An aspartate sits on a helix of integration host factor subunit beta from Candidatus Accumulibacter, between a small hydrophobic patch and a pair of glutamates. This surface is the site for a nanobody design. All the structures and binding changes below are computational predictions, with no experimental observation behind them.

Target: MTMTMKTNDLIDLTTRITGIPEVFVRDAIETALLVIIDALAEDETVKLRGLGKFSVRRRLPMLGVIPGGELECSIKGPRVPHFSGAEKLQAELNLRRGG

Starting nanobody: QVQLVESGGGLVQPGGSLRLSCAASGSVGRLLRSGWYRQAPGKQRELVAHIYPNGRTNYADSVKGRFTISRDNAKNTVYLQMNSLKPEDTAVYYCNEKRVRRIGGPDGPLIAEDSWGQGTQVTVSS

Computed backbone of the complex, before any changes:
């Protein structure tokens, strides 16, 4: 059995905790996600205090042949998202499970 | 219908200046950001500058210090002031606008859509 918090679950929980009407919470959260996606699309790093950093990296380059016949590792791999957790998050993940 | 109309392009000598304008009409949704992109012949389109509703800006390294993006929200118009122009700035410049809106009623998905202008030619000739 896999427990997964989906976007709608996050919105519902945030609505209940804050008491803000659901329509405003939904708009704020979904818009924030779109802003993050847009920033990453332009290779901007998104750092969220306490959570971590989102960035874009390229997977390993693939070997290719350029005009002129030379073998070269210059063909770019696809751009992929990368997440690096904040130090505080890493500590939180391991402290509680130690018991 | 969303329409983005660029103006202000032209031929200029190196070191010269131009100011591009882009007026938007028929826009739907809330502005996420405005921007300028450019494409030289045989090259990929590249970001020149973005401006966000809170005034935050982002520039390509190749234009930092020379170009300034600004926006007049009352006129729904974005500007690009281009100073110290170089031959490598020669390109078609495209106005871009990304807006968010909800599709299919209050329960539908929120989407972000790009709109593009037709482009305006900037030529920097020595």
């Amino acid at each position: 059995m896999t427990m997964t918090m989906k976007t709608n679950d996050l919105i519902d929980l945030t609505t209940r905790i804050t008491g803000i009407p659901e329509v405003f919470v939904r708009d704020a959260i979904e818009t924030a996600l779109l802003v993050i996606i847009d920033a990453l699309a332009e290779d901007e790093t998104v750092k969220l205090r306490g959570l971590g950093k989102f960035s874009v990296r390229r997977r390993l380059p693939m070997l290719g042949v350029i005009p002129g016949g030379e073998l070269e590792c210059s063909i770019k791999g696809p751009r992929v998202p990368h997440f690096s957790g904040a130090e505080k998050l890493q500590a939180e993940l391991n402290l509680r499970r130690g018991g | 219908q969303v329409q983005l109309v660029e103006s202000g392009g032209g031929l200029v000598q190196p070191g010269g200046s131009l100011r591009l304008s882009c007026a938007a009409s028929g826009s739907v949704g809330r502005l996420l950001r405005s921007g300028w992109y450019r494409q030289a012949p045989g090259k990929q389109r590249e970001l020149v500058a973005h401006i966000y509703p809170n005034g935050r800006t982002n520039y390509a390294d190749s234009v930092k210090g020379r170009f300034t993006i600004s926006r007049d929200n009352a006129k729904n118009t974005v500007y690009l002031q281009m100073n110290s122009l170089k031959p490598e700035d020669t390109a078609v410049y495209y106005c871009n606008e990304k807006r968010v809106r909800r599709i299919g009623g209050p329960d539908g998905p929120l989407i972000a859509e790009d709109s593009w202008g037709q482009g305006t030619q900037v030529t920097v000739s020595s």

Numbering runs sequentially along each chain, not by an antibody scheme. The aspartate is the target's D38, flanked by L34 and V35 on one side and E42 and the loop residue E44 on the other. Further back along the helix lie R26, D27, E30 and T31. Every mutation is in the nanobody, and each variant is built on and compared with the running best, initially the starting design.

## Variant 1

What is R56G/L110F/I111L likely to do to binding? Likely diminish it greatly. R56 in CDR2 had formed a salt bridge with target E44, which glycine cannot do. In CDR3, L110 had rested against target E30, T31 and L34, while I111 only grazed L34. The variant has no reliable pose, so its new contacts are unknown.

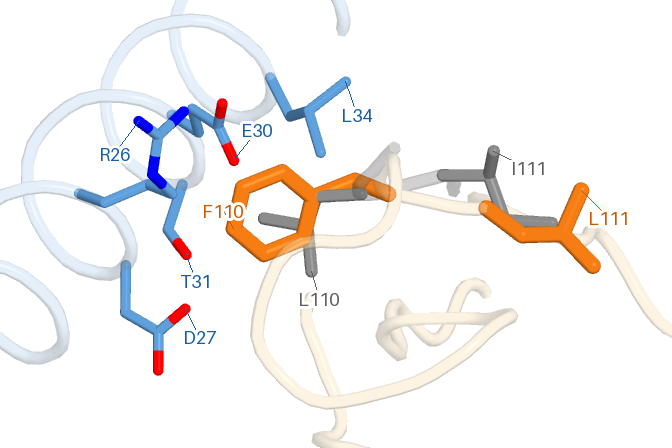
L110F/I111L laid onto the earlier pose near target E30, T31 and L34, with old side chains gray, new ones orange and target residues blue. Throughout, dashed lines are the polar contacts of just the one model drawn; some don't hold up in repeat predictions, and the text doesn't count them.

## Variant 2

Does predicted binding rise after L32F/R56K? No, it falls steeply. In CDR1, F32 covers target L34, V35 and D38 as leucine did, but the nanobody's V100 and A112 lose their packing against L34. K56 keeps the positive charge yet drops the bridge to target E44, perhaps because lysine lacks arginine's reach.

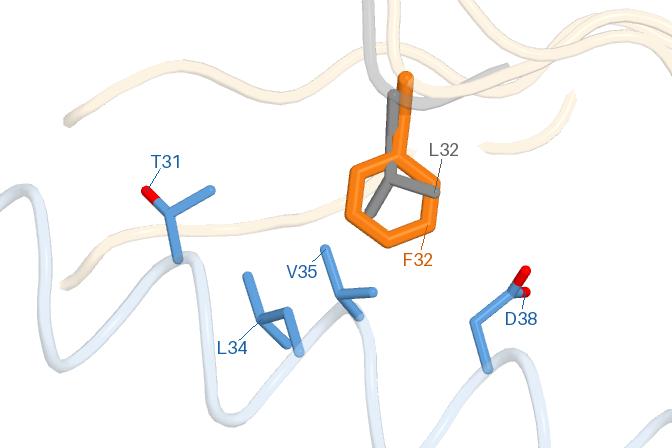
L32F beside target L34, V35 and D38.

## Variant 3

Is Y52R/I111T/D114G predicted to gain or lose affinity? It gains, and becomes the running best. In CDR2, Y52 only brushed target D38 and E44, whereas R52 forms salt bridges with both. The nanobody's R33 also reaches target E42 and its H50 hydrogen-bonds to E44, although L32 and K98 lose some packing. T111 still grazes target L34 and position 114 stays out of contact, so the arginine is the likeliest contributor.

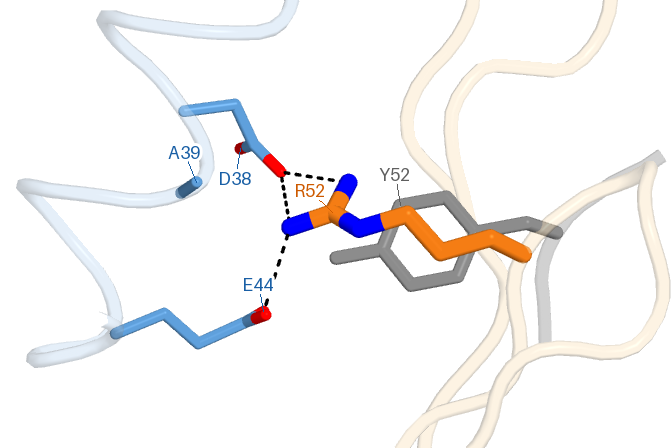
Y52R with target D38, A39 and E44.

## Variant 4

Is modelled binding worse or better with R33F/L110Y/A112S? Much worse, and no pose can be trusted. R33 in CDR1 had bridged target D38 and E42, and phenylalanine offers these acids no charge. Tyrosine may also crowd L110's place on the helix, while A112 had only a marginal contact with target L34.

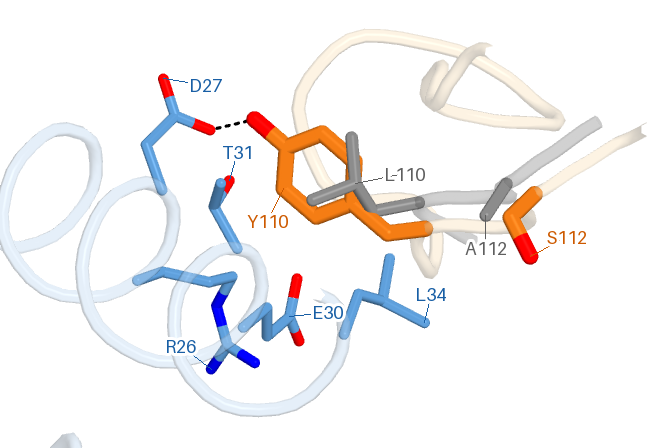
L110Y/A112S near target E30, T31 and L34.

## Variant 5

What is L32F/T111D/A112V likely to do to binding? Likely diminish it. F32 and V112 both gain packing against target L34, but the nanobody's V100 loses its own. D111 gives up threonine's faint contact and adds negative charge near an acidic target. That charge or crowding around L34 could be responsible.

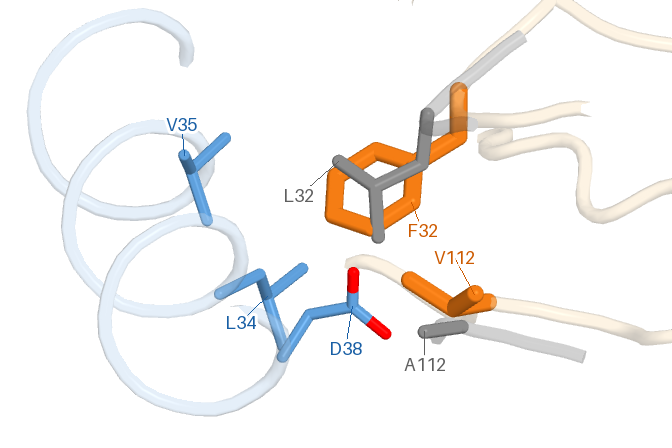
L32F/A112V around target L34, V35 and D38.

## Variant 6

Does predicted binding rise after L32M/K98Q/A112P? No, it stays about flat, and the running best stands. M32 and P112 add packing against target L34. In CDR3, Q98 trades lysine's salt bridge with target D38 for a glancing touch, and the nanobody's H50 loses its bond to target E44. The gains and losses may cancel, or each may matter little.

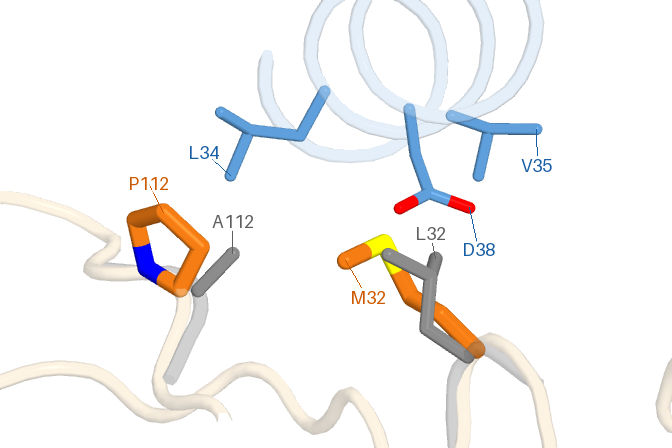
L32M/A112P around target L34, V35 and D38.

## Variant 7

Is L32K/R52Y/V100Y predicted to gain or lose affinity? It loses heavily, leaving no dependable pose. Restoring Y52 removes the charge that paired with target D38 and E44. K32 puts a charge where leucine met target V35 and D38, and Y100 brings a large ring where valine fitted against target L34. Any of these could hurt.

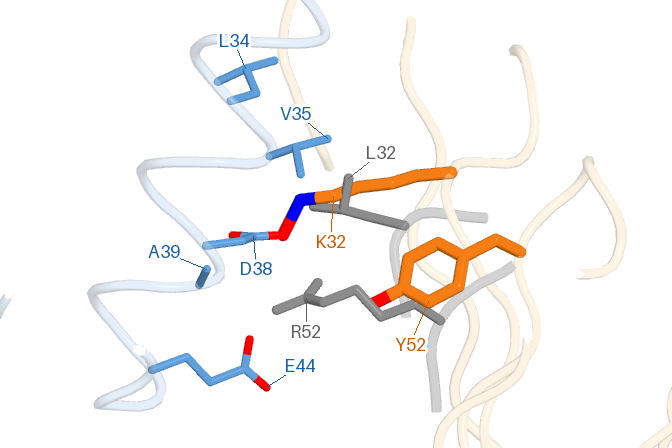
L32K/R52Y with target V35, D38 and E44.

## Variant 8

Is modelled binding worse or better with R33E/R52A/T111S? Far worse, with no credible pose. The two arginines had bridged target D38, E42 and E44 between them. Alanine removes one charge and glutamate reverses the other, probably turning attraction into repulsion. T111 had little contact to lose.

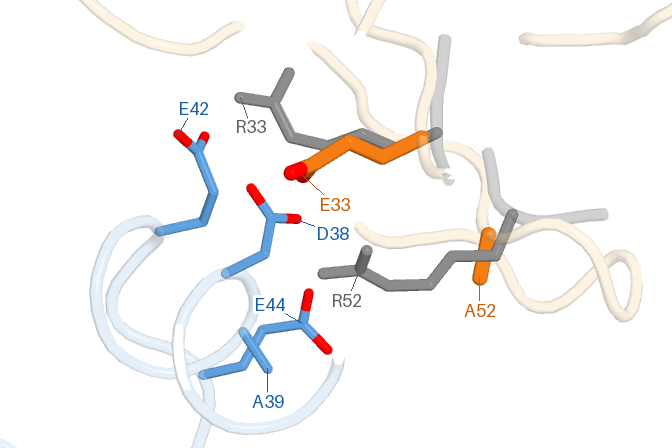
R33E/R52A laid onto the earlier pose by target D38, E42 and E44.

## Variant 9

What is V28I/D107G likely to do to binding? Likely nothing. Neither position 28 in CDR1 nor 107 in CDR3 holds a steady contact with the target, before or after. The running best is unchanged.

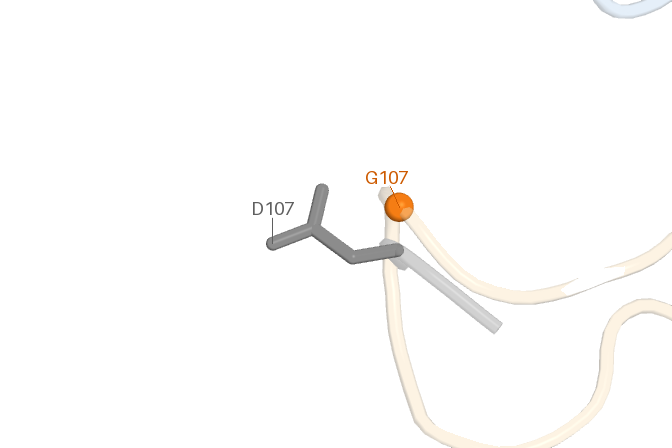
D107G, with no target residue close enough to draw.

## Variant 10

Does predicted binding rise after L31V/H50N/D107G? Yes, it rises, and this is the new running best. In CDR2, H50 had leaned on target E42 and hydrogen-bonded to E44. The smaller N50 bonds to E42 instead, while the nanobody's N58 takes up E44 and its L32 regains target L34. Positions 31 and 107 make no steady contact, so the rearranged hydrogen bonds are a plausible cause, though H50N is not tested alone.

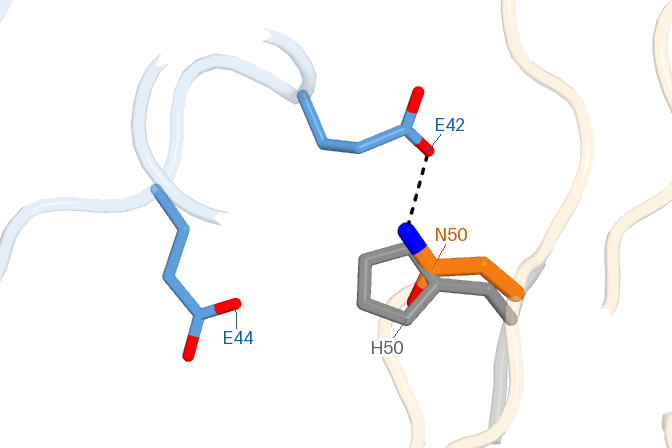
H50N beside target E42 and E44.

## Variant 11

Is R33K/T111S predicted to gain or lose affinity? It loses. K33 keeps both salt bridges, to target D38 and E42, but no longer packs against E42. That glutamate also loses its packing with the nanobody's framework Y37 and its bond to N50. S111 skims target L34 as threonine did, which suggests that arginine's shape matters at 33 as well as its charge.

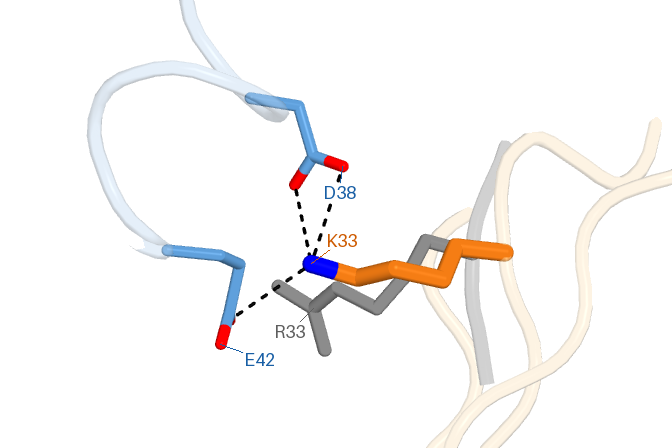
R33K with target D38 and E42.

## Variant 12

Is modelled binding worse or better with R56T/V100D/L110A? Much worse, and the pose shifts. T56 loses the bridge to target E44, and A110 keeps only E30 of leucine's three target partners. D100, replacing a valine that grazed target L34, hydrogen-bonds to target T31 but lies near D27, where like charges should repel. The nanobody's L32 and N50 also lose contacts.

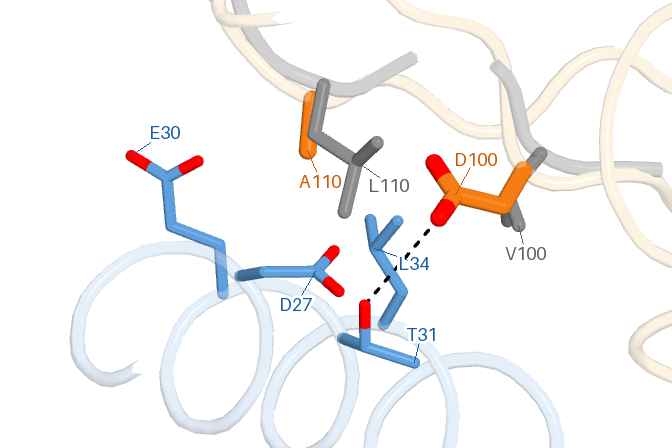
V100D/L110A among target D27, E30, T31 and L34.

## Variant 13

What is R33K/R52K/K98N likely to do to binding? Likely diminish it sharply. K33 retains arginine's contacts, but K52 bridges only target E44, letting go of D38. N98 exchanges another salt bridge to D38 for a hydrogen bond, and the nanobody's L32, Y37 and N58 each lose a contact. Lysines seem to hold this acidic cluster less well than arginines, whose broad tips can engage several oxygens.

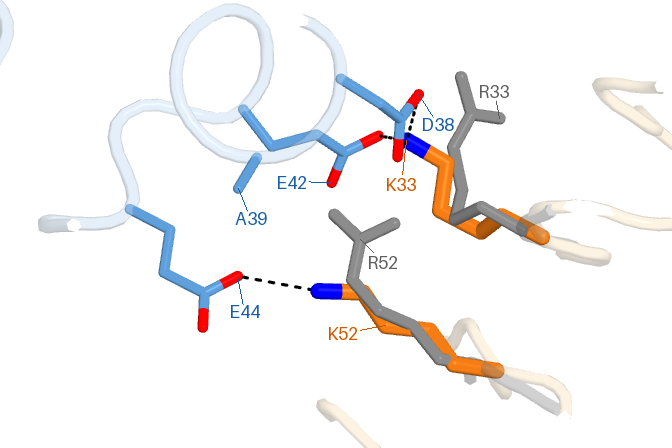
R33K/R52K facing target D38, E42 and E44.

## Variant 14

Does predicted binding rise after R33K/R102G/L110I? No, it falls a long way. In CDR3, G102 gives up arginine's salt bridges to target D27 and E30. I110 meets those two acids, with a backbone hydrogen bond to E30, but leaves target T31 and L34. K33 again loses packing against target E42, so both ends of the interface appear loosened.

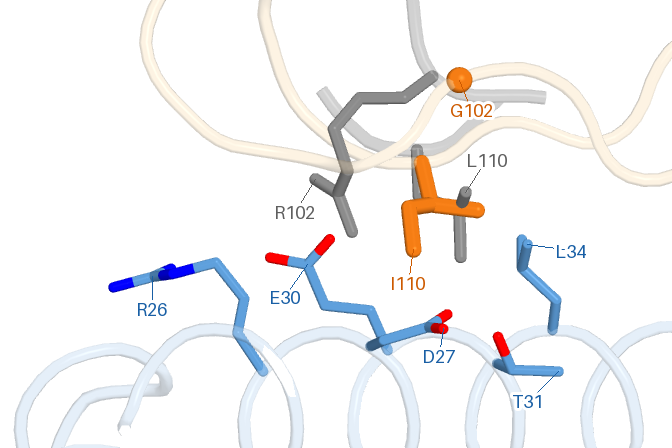
R102G/L110I near target D27, E30, T31 and L34.

## Variant 15

Is N58S/K98H/L110S predicted to gain or lose affinity? It loses. S58 drops the hydrogen bond to target E44, and H98 only grazes target D38 where lysine had a salt bridge. S110 hydrogen-bonds to target E30 but surrenders leucine's packing across E30, T31 and L34. The new polar contacts apparently do not cover the combined losses.

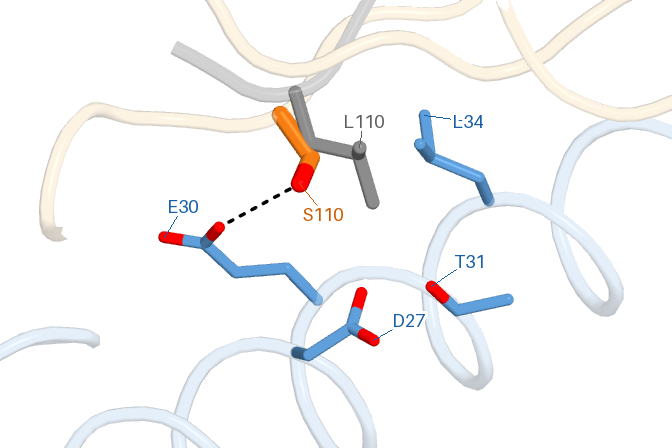
L110S beside target E30, T31 and L34.

## Variant 16

Is modelled binding worse or better with R56L/N58S/V100H? Far worse. Target E44 loses both its salt bridge from R56 and its hydrogen bond from N58. H100 lies more fully against target L34 than valine did, but the nanobody's L32 loses that contact and its Y37 stops packing against target E42. Stripping E44 of two partners is a likely cause.

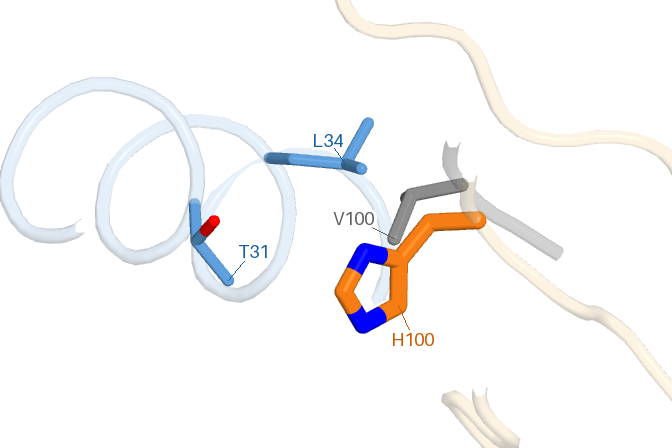
V100H next to target T31 and L34.

## Variant 17

What is R33I/R102N/A112V likely to do to binding? Likely diminish it greatly, and no reliable pose emerges. Neutral side chains replace the arginines that bridged target D38 and E42 at one end of the site and D27 and E30 at the other. That probably matters more than enlarging A112 against target L34.

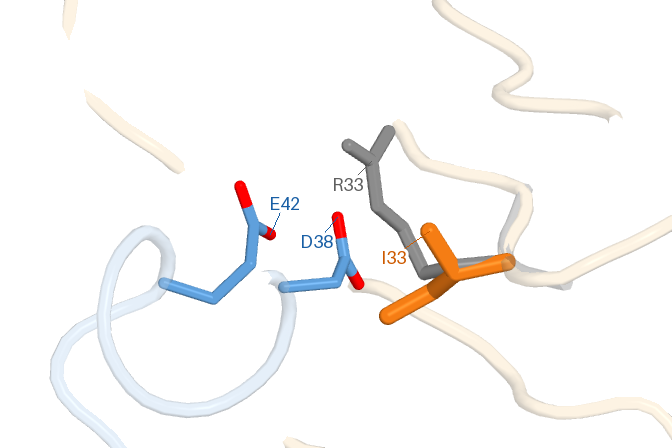
R33I laid onto the earlier pose by target D38 and E42.

## Variant 18

Does predicted binding rise after L32I/R33M/I103K? No, it drops steeply, and the pose is uncertain. Methionine is long and flexible but cannot reproduce R33's salt bridges to target D38 and E42. I32 reshapes a side chain that lay on target L34, V35 and D38. K103 adds a positive charge where there was no steady contact, and evidently does not compensate.

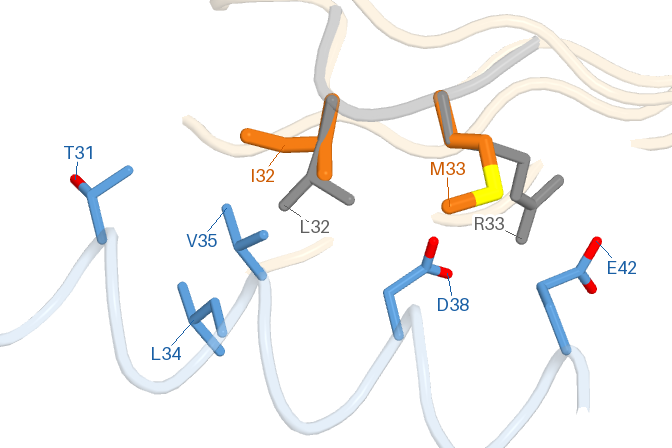
L32I/R33M laid onto the earlier pose near target L34, V35, D38 and E42.

## Variant 19

Is K98N/V100S predicted to gain or lose affinity? It gains, and becomes the running best. N98 swaps the salt bridge to target D38 for a hydrogen bond, this time with R33 and R52 intact. S100 grazes target L34 as valine did. The nanobody's R30 gains a hydrogen bond to target T31, while its L32 loses its packing against L34, V35 and D38. These contacts do not clearly explain the gain.

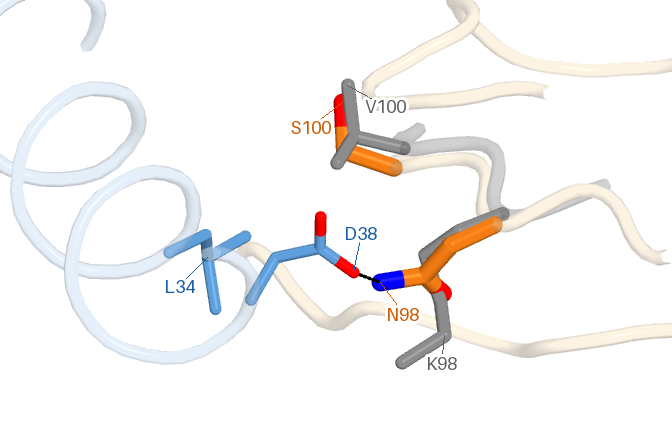
K98N/V100S with target L34 and D38.

## What the predictions favor

The best design overall is variant 19, which carries L31V/H50N/Y52R/K98N/V100S/D107G/I111T/D114G. It has a confidently modelled interface and is predicted to bind far better than the starting nanobody.

Final nanobody: QVQLVESGGGLVQPGGSLRLSCAASGSVGRVLRSGWYRQAPGKQRELVANIRPNGRTNYADSVKGRFTISRDNAKNTVYLQMNSLKPEDTAVYYCNENRSRRIGGPGGPLTAEGSWGQGTQVTVSS

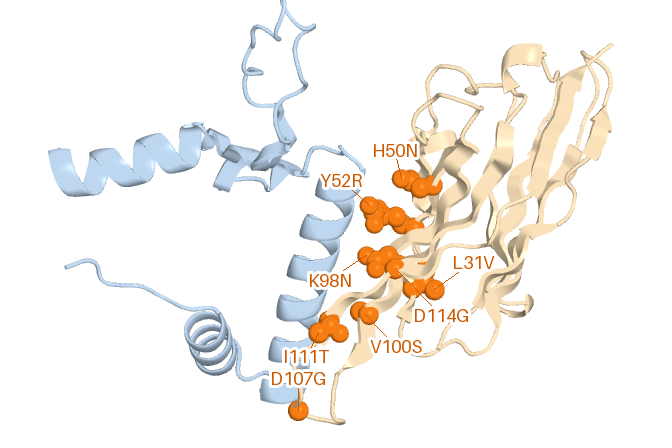
The final complex, with the target pale blue, the nanobody pale orange and side chains that differ from the start as orange spheres.

The predictions favor arginines facing the target's acids. The nanobody's R33 bridges D38 and E42, R52 bridges D38 and E44, and R56 bridges E44. At the other end, its R102 pairs with target D27 and E30, and its R30 also reaches D27. Every variant replacing arginine at 33, 52, 56 or 102 fares worse, even where lysine is tried, though always alongside other mutations.

Neutral hydrogen-bond donors suit the positions around them: the nanobody's Y37 and N50 for target E42, N58 for E44, and N98 for D38. Position 98 need not be charged.

For hydrophobic contact, the predictions favor leucine at nanobody position 110, spanning target E30, T31 and L34, with A112 beside L34 and a small, uncharged residue at 100. Extra packing against L34 brings no dependable benefit. They argue against acidic side chains near the target's acids, rings at 100 or 110, and trading the interface arginines for shorter or uncharged residues.